A binder for this site on an HTH family transcriptional regulator from Rhizobium grahamii has to satisfy two kinds of chemistry at once. Small alanines on a helix offer a shallow nonpolar surface, while the neighbouring strands and loops mix positive and negative side chains with backbone groups that need hydrogen-bond partners. All structures and binding changes here came from a computer model that judged predicted interfaces, and none was measured.

Target sequence: MIEQDIFRALADSTRRTIFEKLANGSMNATMLRQGMDISQPAMSQHLAVLRAAGLVREQKDGRFVNYEVDPGGLALIAQWLARYRAYWPARIDDLKVLLKDMDQ

Starting nanobody: QVQLQESGGGLVQAGGSLRLSCAASGITISNQTVAWYRQTPGKQRERIAIIFENGYTRYVDSVKGRFTISRDDAKNTMYLQMNSLIPEDTAVYYCNLRVYDDDSSEDFWGRGTQVTVSS

Folding the sequences together gives this model.
């Protein structure tokens, strides 16, 4: 199941860090490794897991490879969260009411 | 020298099956990203099935459940099993091997094999 692949991919803290870096802009593997104490083979394995889960995709520029967040993977996360909207805290709704009152 | 050679294409009636093969030489395909693409006239080449370096597979929706990508490491060959074929599957099919080197990659392509599905 695609949801199972996404959760498996993001269970690892290193892969969450990679995903967060890519959310700020596309990067190659060398840029991703900056500030991370992991080898190039380890980064390659993490990227493969993220690509297989549909969370990350490649951009090629000639021979050069950059990585970016895959909008399809984000959509699946959003759909998963939306199934459980009934459990979202009432405070969000209370804040919306408060903000409307302030505008008056 | 890396070379890819496809086989198994041809004419098949709707509802039928074909198995495409792609033999690789000059590199082992195990632990590499391998894929099948197809192209119809006037359209860009579309990746339809992939095996990632970690062994996971993905398919585009139009072939999911009907096509299966696989590889045989002992024969250094990848396959595409195509079941329940429909006329919309008519295309030239290409195998692809992508080899990564740090911040770059190189693609190797087969010559393509025609698959034609008649109604």
């Amino acid at each position: 199941m695609i949801e199972q692949d996404i959760f498996r991919a993001l269970a690892d803290s290193t892969r969450r860090t990679i995903f967060e870096k890519l959310a700020n802009g596309s990067m190659n593997a060398t840029m991703l490794r900056q500030g991370m104490d992991i080898s190039q083979p380890a980064m390659s394995q993490h990227l493969a897991v993220l690509r297989a889960a549909g969370l990350v995709r490649e951009q090629k520029d000639g021979r050069f490879v950059n990585y970016e967040v895959d909008p399809g993977g984000l959509a699946l996360i959003a759909q998963w969260l939306a199934r459980y909207r009934a459990y979202w805290p009432a405070r969000i709704d209370d804040l919306k009411v408060l903000l409307k009152d302030m505008d008056q | 020298q890396v070379q890819l050679q496809e086989s198994g294409g041809g004419l098949v009636q709707a509802g039928g099956s074909l198995r495409l093969s792609c033999a690789a030489s000059g590199i082992t395909i195990s632990n590499q990203t391998v894929a099948w693409y197809r192209q119809t006239p006037g359209k860009q080449r579309e990746r339809i099935a992939i095996i990632f370096e970690n062994g996971y597979t993905r398919y585009v929706d139009s072939v999911k459940g009907r096509f299966t990508i696989s590889r045989d490491d002992a024969k250094n060959t990848m396959y595409l099993q195509m079941n329940s074929l429909i006329p919309e599957d008519t295309a030239v099919y290409y195998c692809n091997l992508r080899v990564y080197d740090d911040d770059s990659s190189e693609d190797f392509w087969g010559r393509g094999t025609q698959v034609t599905v008649s109604s």

Residues are numbered sequentially along each chain, without an antibody numbering scheme. At the start, the nanobody's CDR2 lay against the target's helical Ala48, Arg51 and Ala52, while CDR3 reached the target's Asn28 to Thr30 and the stretch from Glu58 to Val65. Each step made substitutions in the running best, initially this nanobody, and was compared with it.

## Step 1: Positions 52, 56 and 58

With Phe52 to His, Tyr56 to Gln and Arg58 to Tyr in CDR2, the modelled interface deteriorated sharply. All three original residues had touched the target's Ala52, with Arg58 also hydrogen-bonding to its backbone. The variant could not be placed reliably, perhaps because more polar side chains at 52 and 56 covered that alanine poorly.

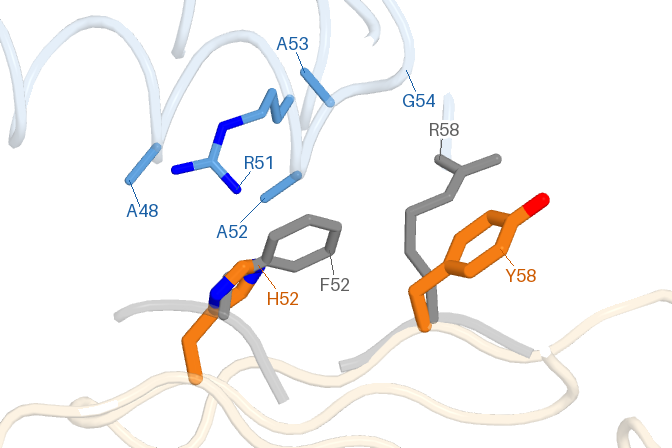
Phe52 to His and Arg58 to Tyr, overlaid on the earlier pose near the target's Arg51 and Ala52, with old side chains gray, new ones orange and target residues blue. Only one of the repeated predictions is pictured each time, with dashes for its possible hydrogen bonds; the text counts only contacts that most of the models share.

## Step 2: Position 105

Ser105 to Ala in CDR3 improved the modelled interface and entered the running best. Serine had hydrogen-bonded to the target's Lys60 and paired backbone to backbone with the target's Arg63. Alanine kept that pairing and bonded to the lysine through its own backbone, suggesting that the hydroxyl was dispensable.

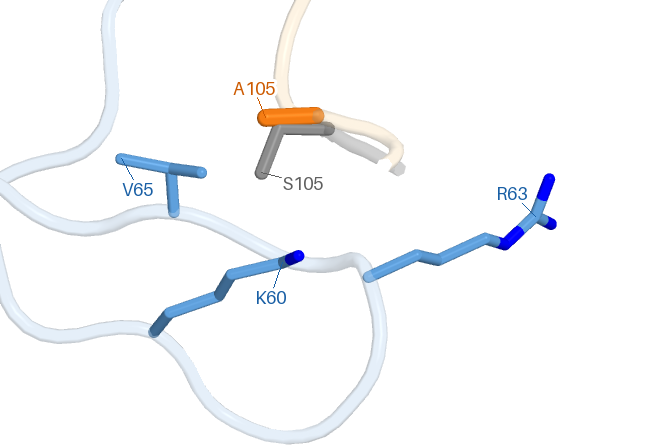
Ser105 to Ala beside the target's Lys60, Arg63 and Val65.

## Step 3: Positions 53, 100 and 107

Glu53 to Asn, Tyr100 to Asn and Asp107 to Glu brought a steep deterioration in the modelled interface. The original residues had, respectively, touched the target's Ala48, hydrogen-bonded to its Glu58 and formed a salt bridge with its Lys60. Losing the ring at 100 may have mattered, but there was no dependable pose to inspect.

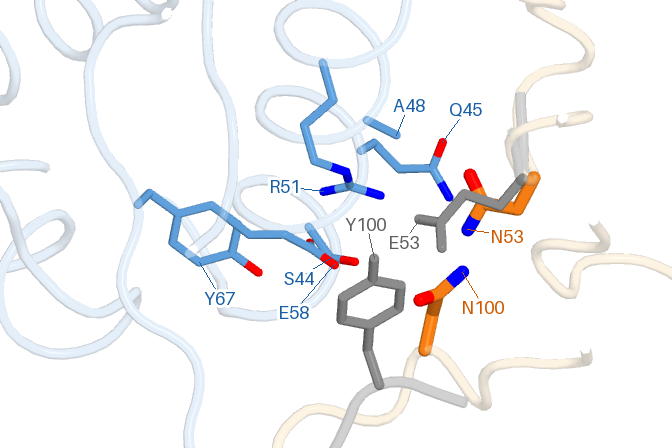
Tyr100 to Asn and Glu53 to Asn, overlaid on the earlier pose near the target's Ala48, Arg51 and Glu58.

## Step 4: Position 52

Phe52 to Arg, made alone, caused the modelled interface to deteriorate severely. The ring had rested against the target's Arg51 and Ala52, and the variant's placement was uncertain. In this background, a positive charge beside the target's arginine may have gone uncompensated.

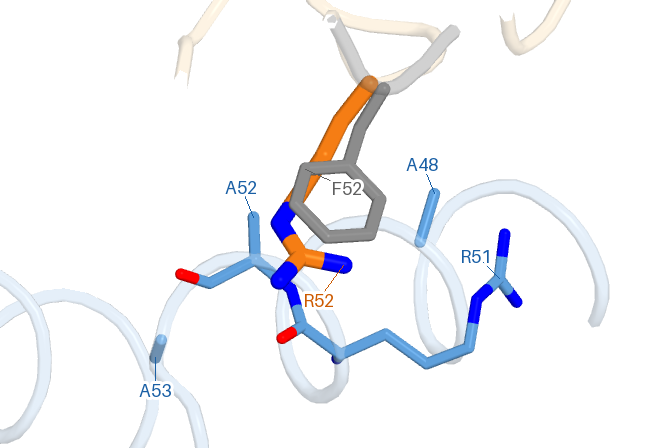
Phe52 to Arg, overlaid on the earlier pose near the target's Arg51 and Ala52.

## Step 5: Positions 52, 104 and 107

The substitutions Phe52 to Pro, Ser104 to Gly and Asp107 to Tyr led to a large deterioration of the modelled interface. They removed the ring on the target's helix, the side chain beside its Arg63 and Phe64, and the charge paired with its Lys60. Any of these losses could explain why no convincing complex emerged.

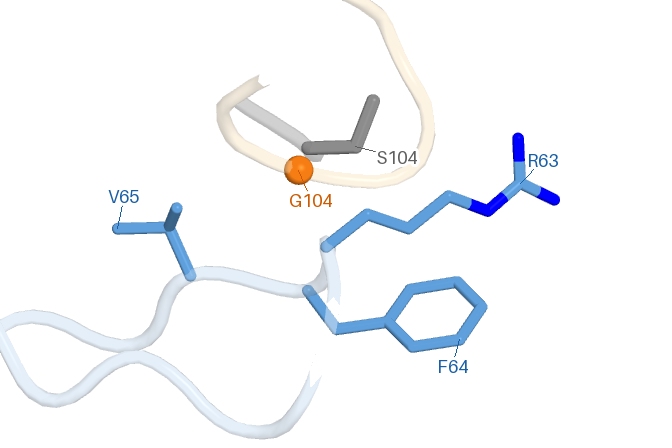
Ser104 to Gly, overlaid on the earlier pose near the target's Arg63 and Phe64.

## Step 6: Positions 98, 100 and 103

After Arg98 to Ser, Tyr100 to Ile and Asp103 to Thr, the modelled interface deteriorated greatly, leaving no trustworthy pose. Arg98 and Tyr100 had both engaged the target's Glu58. Asp103 had hydrogen-bonded to the target's Thr30 side chain and the backbone of its Ala29 and Thr30, an arrangement that a neutral threonine would probably struggle to reproduce.

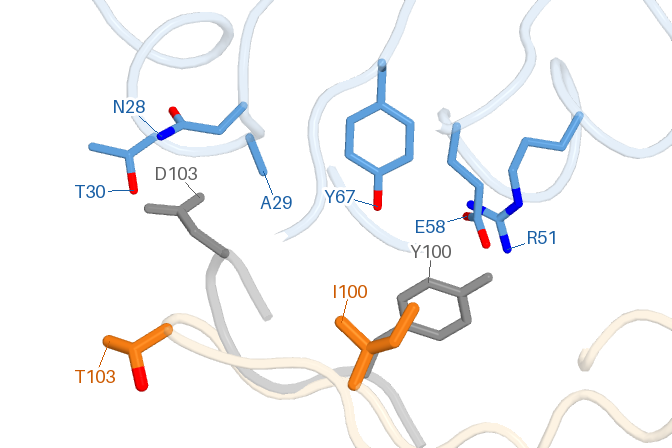
Asp103 to Thr and Tyr100 to Ile, overlaid on the earlier pose near the target's Ala29, Thr30 and Glu58.

## Step 7: Positions 52, 102 and 104

Phe52 to Trp, Asp102 to Tyr and Ser104 to Ala made the modelled interface deteriorate. Tryptophan kept the phenylalanine's partners. Tyr102 traded a backbone hydrogen bond with the target's Gln40 for one to the backbone of its Ala29, and also touched its Thr30, Gln40 and Met43. However, Ala104 lost the target's Phe64, and the binder's Arg58 left the target's Ala52. These losses may have outweighed the wider contact.

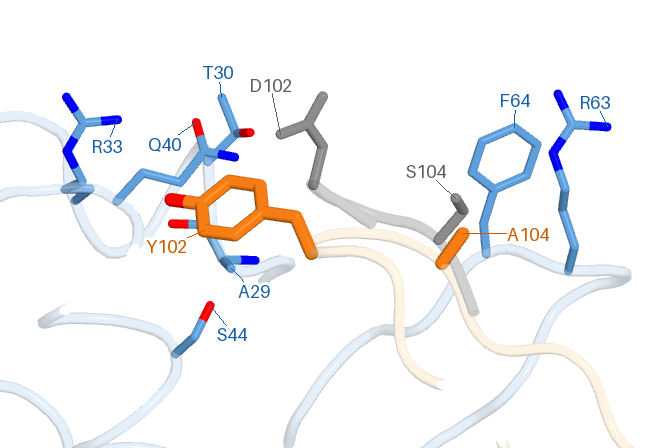
Asp102 to Tyr and Ser104 to Ala near the target's Ala29, Thr30, Gln40, Arg63 and Phe64.

## Step 8: Positions 53, 100 and 105

Combining Glu53 to Pro, Tyr100 to Ile and Ala105 to Ile produced a drastic deterioration in the modelled interface, and no credible placement. Proline could have distorted CDR2 beside the target's Ala48, while Ile100 could not repeat tyrosine's hydrogen bond to the target's Glu58. A branched side chain at 105 might also have crowded the backbone pairing with the target's Arg63.

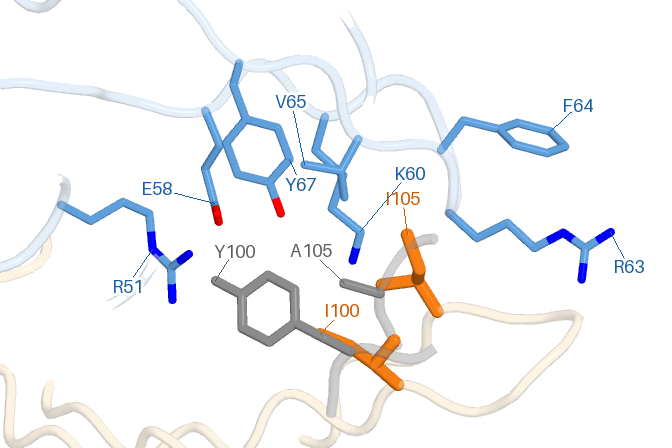
Tyr100 to Ile and Ala105 to Ile, overlaid on the earlier pose near the target's Glu58, Lys60 and Arg63.

## Step 9: Positions 58, 100 and 104

With Arg58 to Lys, Tyr100 to Phe and Ser104 to Asn, the modelled interface deteriorated. Phe100 gave up the hydrogen bond to the target's Glu58 but lay against its Arg51, Glu58 and Val65. Lys58 only grazed the target's Ala52, and the binder's Glu53 left the target's Ala48. As in step 7, position 104 lost the target's Phe64, a possible shared cause.

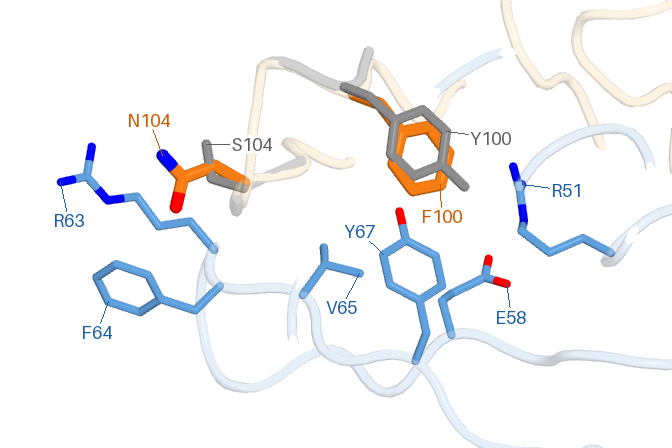
Tyr100 to Phe and Ser104 to Asn near the target's Arg51, Glu58, Arg63 and Phe64.

## Step 10: Positions 54, 56 and 98

Asn54 to Gly, Tyr56 to Ser and Arg98 to Asn were followed by a major deterioration of the modelled interface, with the pose unresolved. Asn54 had only brushed the target's helix, but Tyr56 had covered its Ala52 and Arg98 had formed a salt bridge with its Glu58. The smaller replacements probably sacrificed both surface contact and charge pairing.

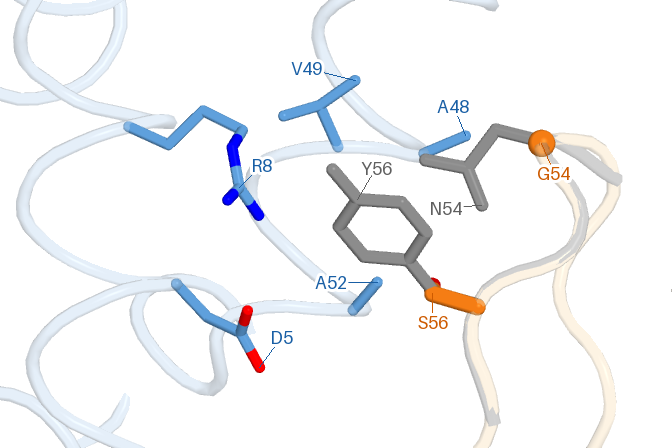
Tyr56 to Ser and Asn54 to Gly, overlaid on the earlier pose near the target's Ala48, Val49 and Ala52.

## Step 11: Position 105

Ala105 to Pro was enough to make the modelled interface deteriorate sharply. Alanine's backbone had bonded to the target's Lys60 and Arg63. Proline lacks an amide hydrogen and restricts backbone shape, which plausibly broke this pairing, although the variant's pose was too uncertain to confirm it.

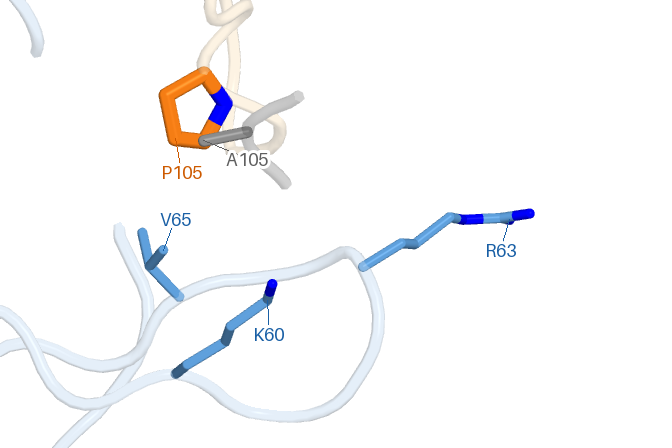
Ala105 to Pro beside the target's Lys60, Arg63 and Val65.

## Step 12: Positions 58, 100 and 103

The modelled interface deteriorated heavily on making Arg58 to Met, Tyr100 to Trp and Asp103 to Gly. No reliable complex remained. Glycine removed the carboxylate beside the target's Ala29 and Thr30, tryptophan added bulk at its Glu58, and methionine replaced an arginine that had touched its Ala52. Their separate effects were unknown.

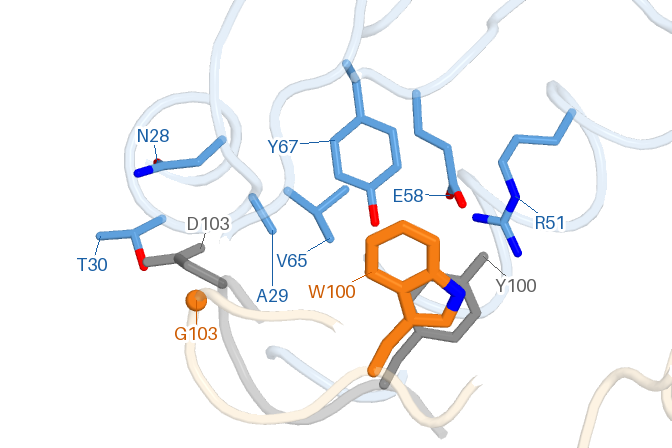
Asp103 to Gly and Tyr100 to Trp, overlaid on the earlier pose near the target's Ala29, Thr30 and Glu58.

## Step 13: Positions 52, 100 and 104

Together, Phe52 to Arg, Tyr100 to Phe and Ser104 to Thr improved the modelled interface, and all were carried into the running best. Arg52 still lay against the target's Arg51 and Ala52, close to a like charge, but also formed a salt bridge with its Glu58. Phe100 touched the target's Arg51 and Glu58 without tyrosine's hydrogen bond, and Thr104 retained the target's Arg63 and Phe64.

Elsewhere, the binder's Asn54 settled against the target's Ala52 and Tyr56 reached the target's Ile2. The binder's Arg58 left that alanine for a salt bridge with the target's Asp70.

Arg52 alone had been very damaging in step 4, so its effect depended on its companions. Removing the hydroxyl at 100 may have freed the target's Glu58 for the arginine, though no variant tested that pair alone.

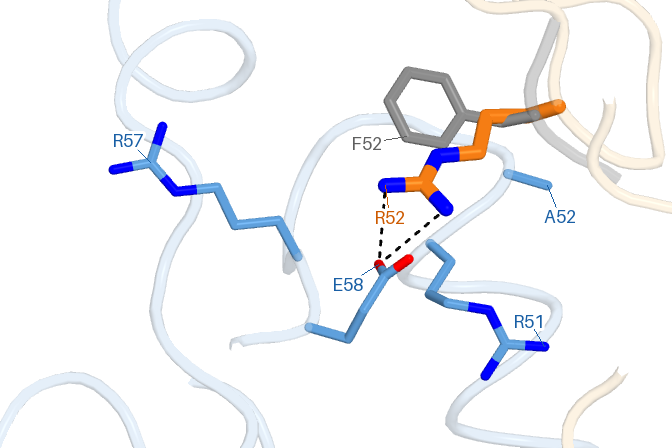
Phe52 to Arg, with the old binder overlaid on the new pose, near the target's Arg51, Ala52 and Glu58.

## Step 14: Positions 56, 100 and 103

Tyr56 to Trp, Phe100 to Tyr and Asp103 to Glu resulted in a severe deterioration of the modelled interface and an indeterminate pose. The restored hydroxyl may have competed with the binder's Arg52 for the target's Glu58. Equally, the longer acid could have overshot the target's Ala29 and Thr30, or tryptophan could have crowded its Ile2, Ala52 and Gly54.

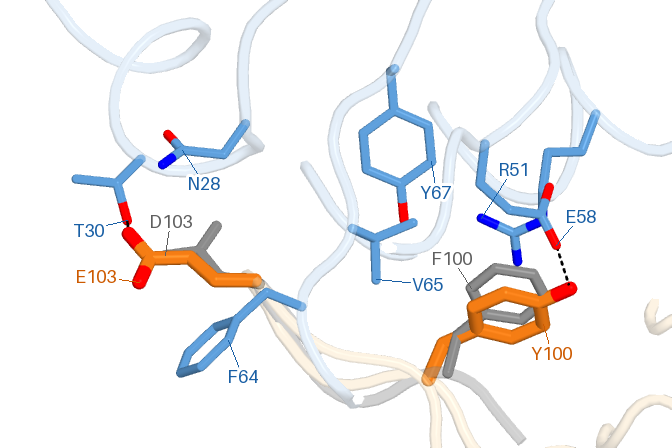
Asp103 to Glu and Phe100 to Tyr near the target's Asn28, Thr30, Arg51 and Glu58.

## Step 15: Position 100

On its own, Phe100 to Met made the modelled interface deteriorate greatly. The ring had rested against the target's Arg51 and Glu58, whereas the methionine variant could not be positioned with confidence. Nonpolar character was apparently insufficient, and a flat, rigid ring probably suited that surface better.

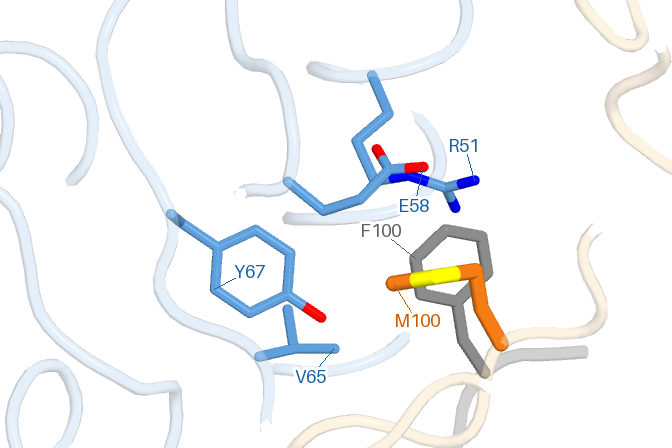
Phe100 to Met near the target's Arg51, Glu58 and Val65.

## Step 16: Position 58

Arg58 to Lys left the modelled interface essentially unchanged and was not adopted. Lysine preserved the salt bridge with the target's Asp70, though near its positive Arg57, so either base seemed adequate. The binder's Tyr56 exchanged the target's Ile2 for a hydrogen bond to that aspartate, and Glu53 exchanged a salt bridge with the target's Arg51 for contact with its Ala52.

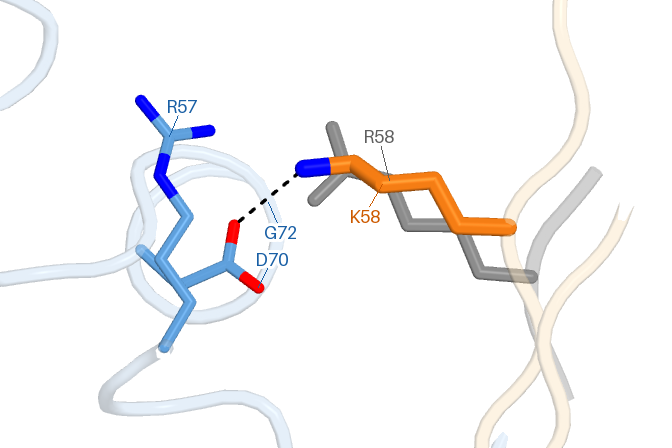
Arg58 to Lys near the target's Arg57 and Asp70.

## Step 17: Position 32

The modelled interface improved with Gln32 to His in CDR1, which joined the running best. Neither residue touched the target consistently. The binder's Tyr56 gained a hydrogen bond to the target's Asp70, and Glu53 gave up the target's Arg51 for its Ala52. Similar shifts had brought no benefit in step 16, so the contacts did not explain this gain.

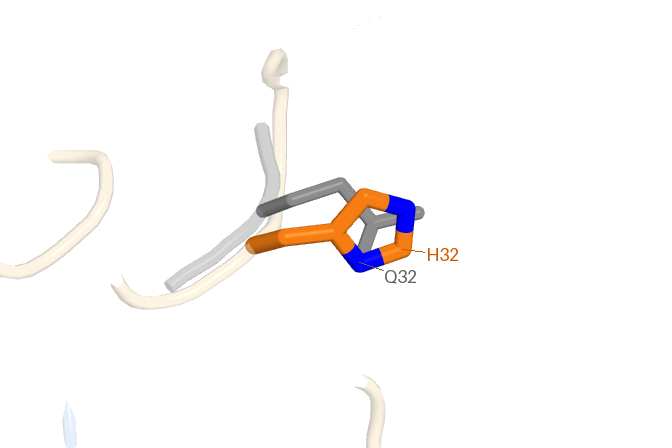
Gln32 to His, with no target residue close enough to be drawn.

## Step 18: Position 54

Asn54 to Glu caused a steep deterioration in the modelled interface, with no dependable pose. By now the asparagine was hydrogen-bonding to the target's Asp5 and the backbone of its Ala52. Glutamate could not donate those bonds and was probably repelled by the aspartate.

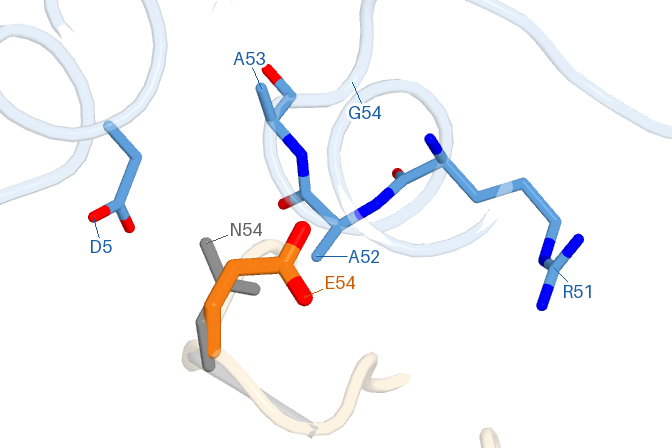
Asn54 to Glu, overlaid on the earlier pose near the target's Asp5 and Ala52.

## Step 19: Positions 52, 104 and 107

With Arg52 to Thr, Thr104 to Pro and Asp107 to Lys, the modelled interface deteriorated drastically and the placement became unreliable. The substitutions removed salt-bridge partners for the target's Glu58 and Lys60, setting a like charge beside the latter. Proline may also have strained the loop at the target's Arg63 and Phe64.

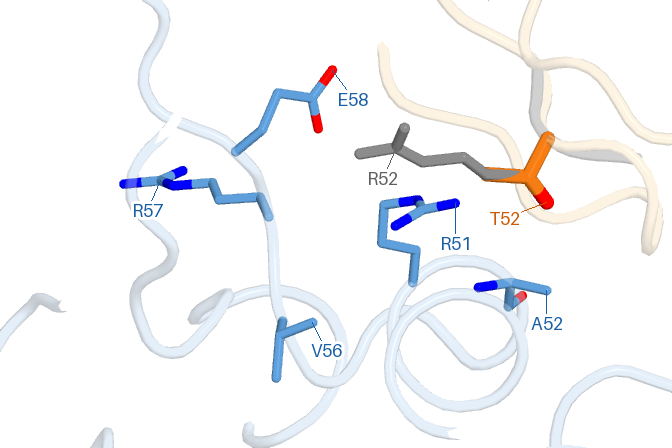
Arg52 to Thr, overlaid on the earlier pose near the target's Arg51, Ala52 and Glu58.

## What the predictions favored

The best design came from step 17 and carried Gln32 to His, Phe52 to Arg, Tyr100 to Phe, Ser104 to Thr and Ser105 to Ala. Its modelled interface was confidently placed and greatly improved over the start.

Final nanobody: QVQLQESGGGLVQAGGSLRLSCAASGITISNHTVAWYRQTPGKQRERIAIIRENGYTRYVDSVKGRFTISRDDAKNTMYLQMNSLIPEDTAVYYCNLRVFDDDTAEDFWGRGTQVTVSS

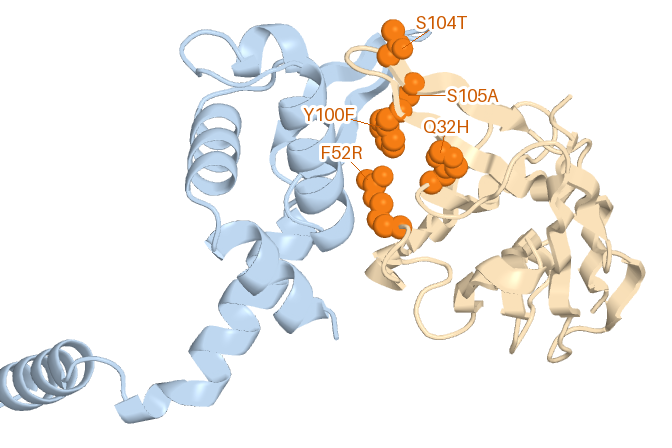
The final complex, with the target pale blue, the binder pale orange and side chains that differ from the start as orange spheres.

The predictions favored surrounding the target's Glu58 with arginines at binder positions 52 and 98 and a phenyl ring at 100, with Arg52 succeeding only alongside Phe100 and Thr104. They also favored backbone pairing with the target's Arg63 and Val65 through a small residue at 105 and Asp103. That short acid bonded to the target's Ala29 and Thr30, Thr104 touched its Phe64, and Asp107 paired with its Lys60, although those three positions were never varied singly.

Beyond the strands, the preferred design offered a neutral hydrogen-bond donor at 54 for the target's Asp5 and Tyr56 for its Ile2 and Asp70. Arginine and lysine served equally at binder position 58, and histidine at 32 helped for unclear reasons. The clearest things to avoid, according to the predictions, were proline at 105, methionine at 100, glutamate at 54, and arginine at 52 without its accompanying substitutions.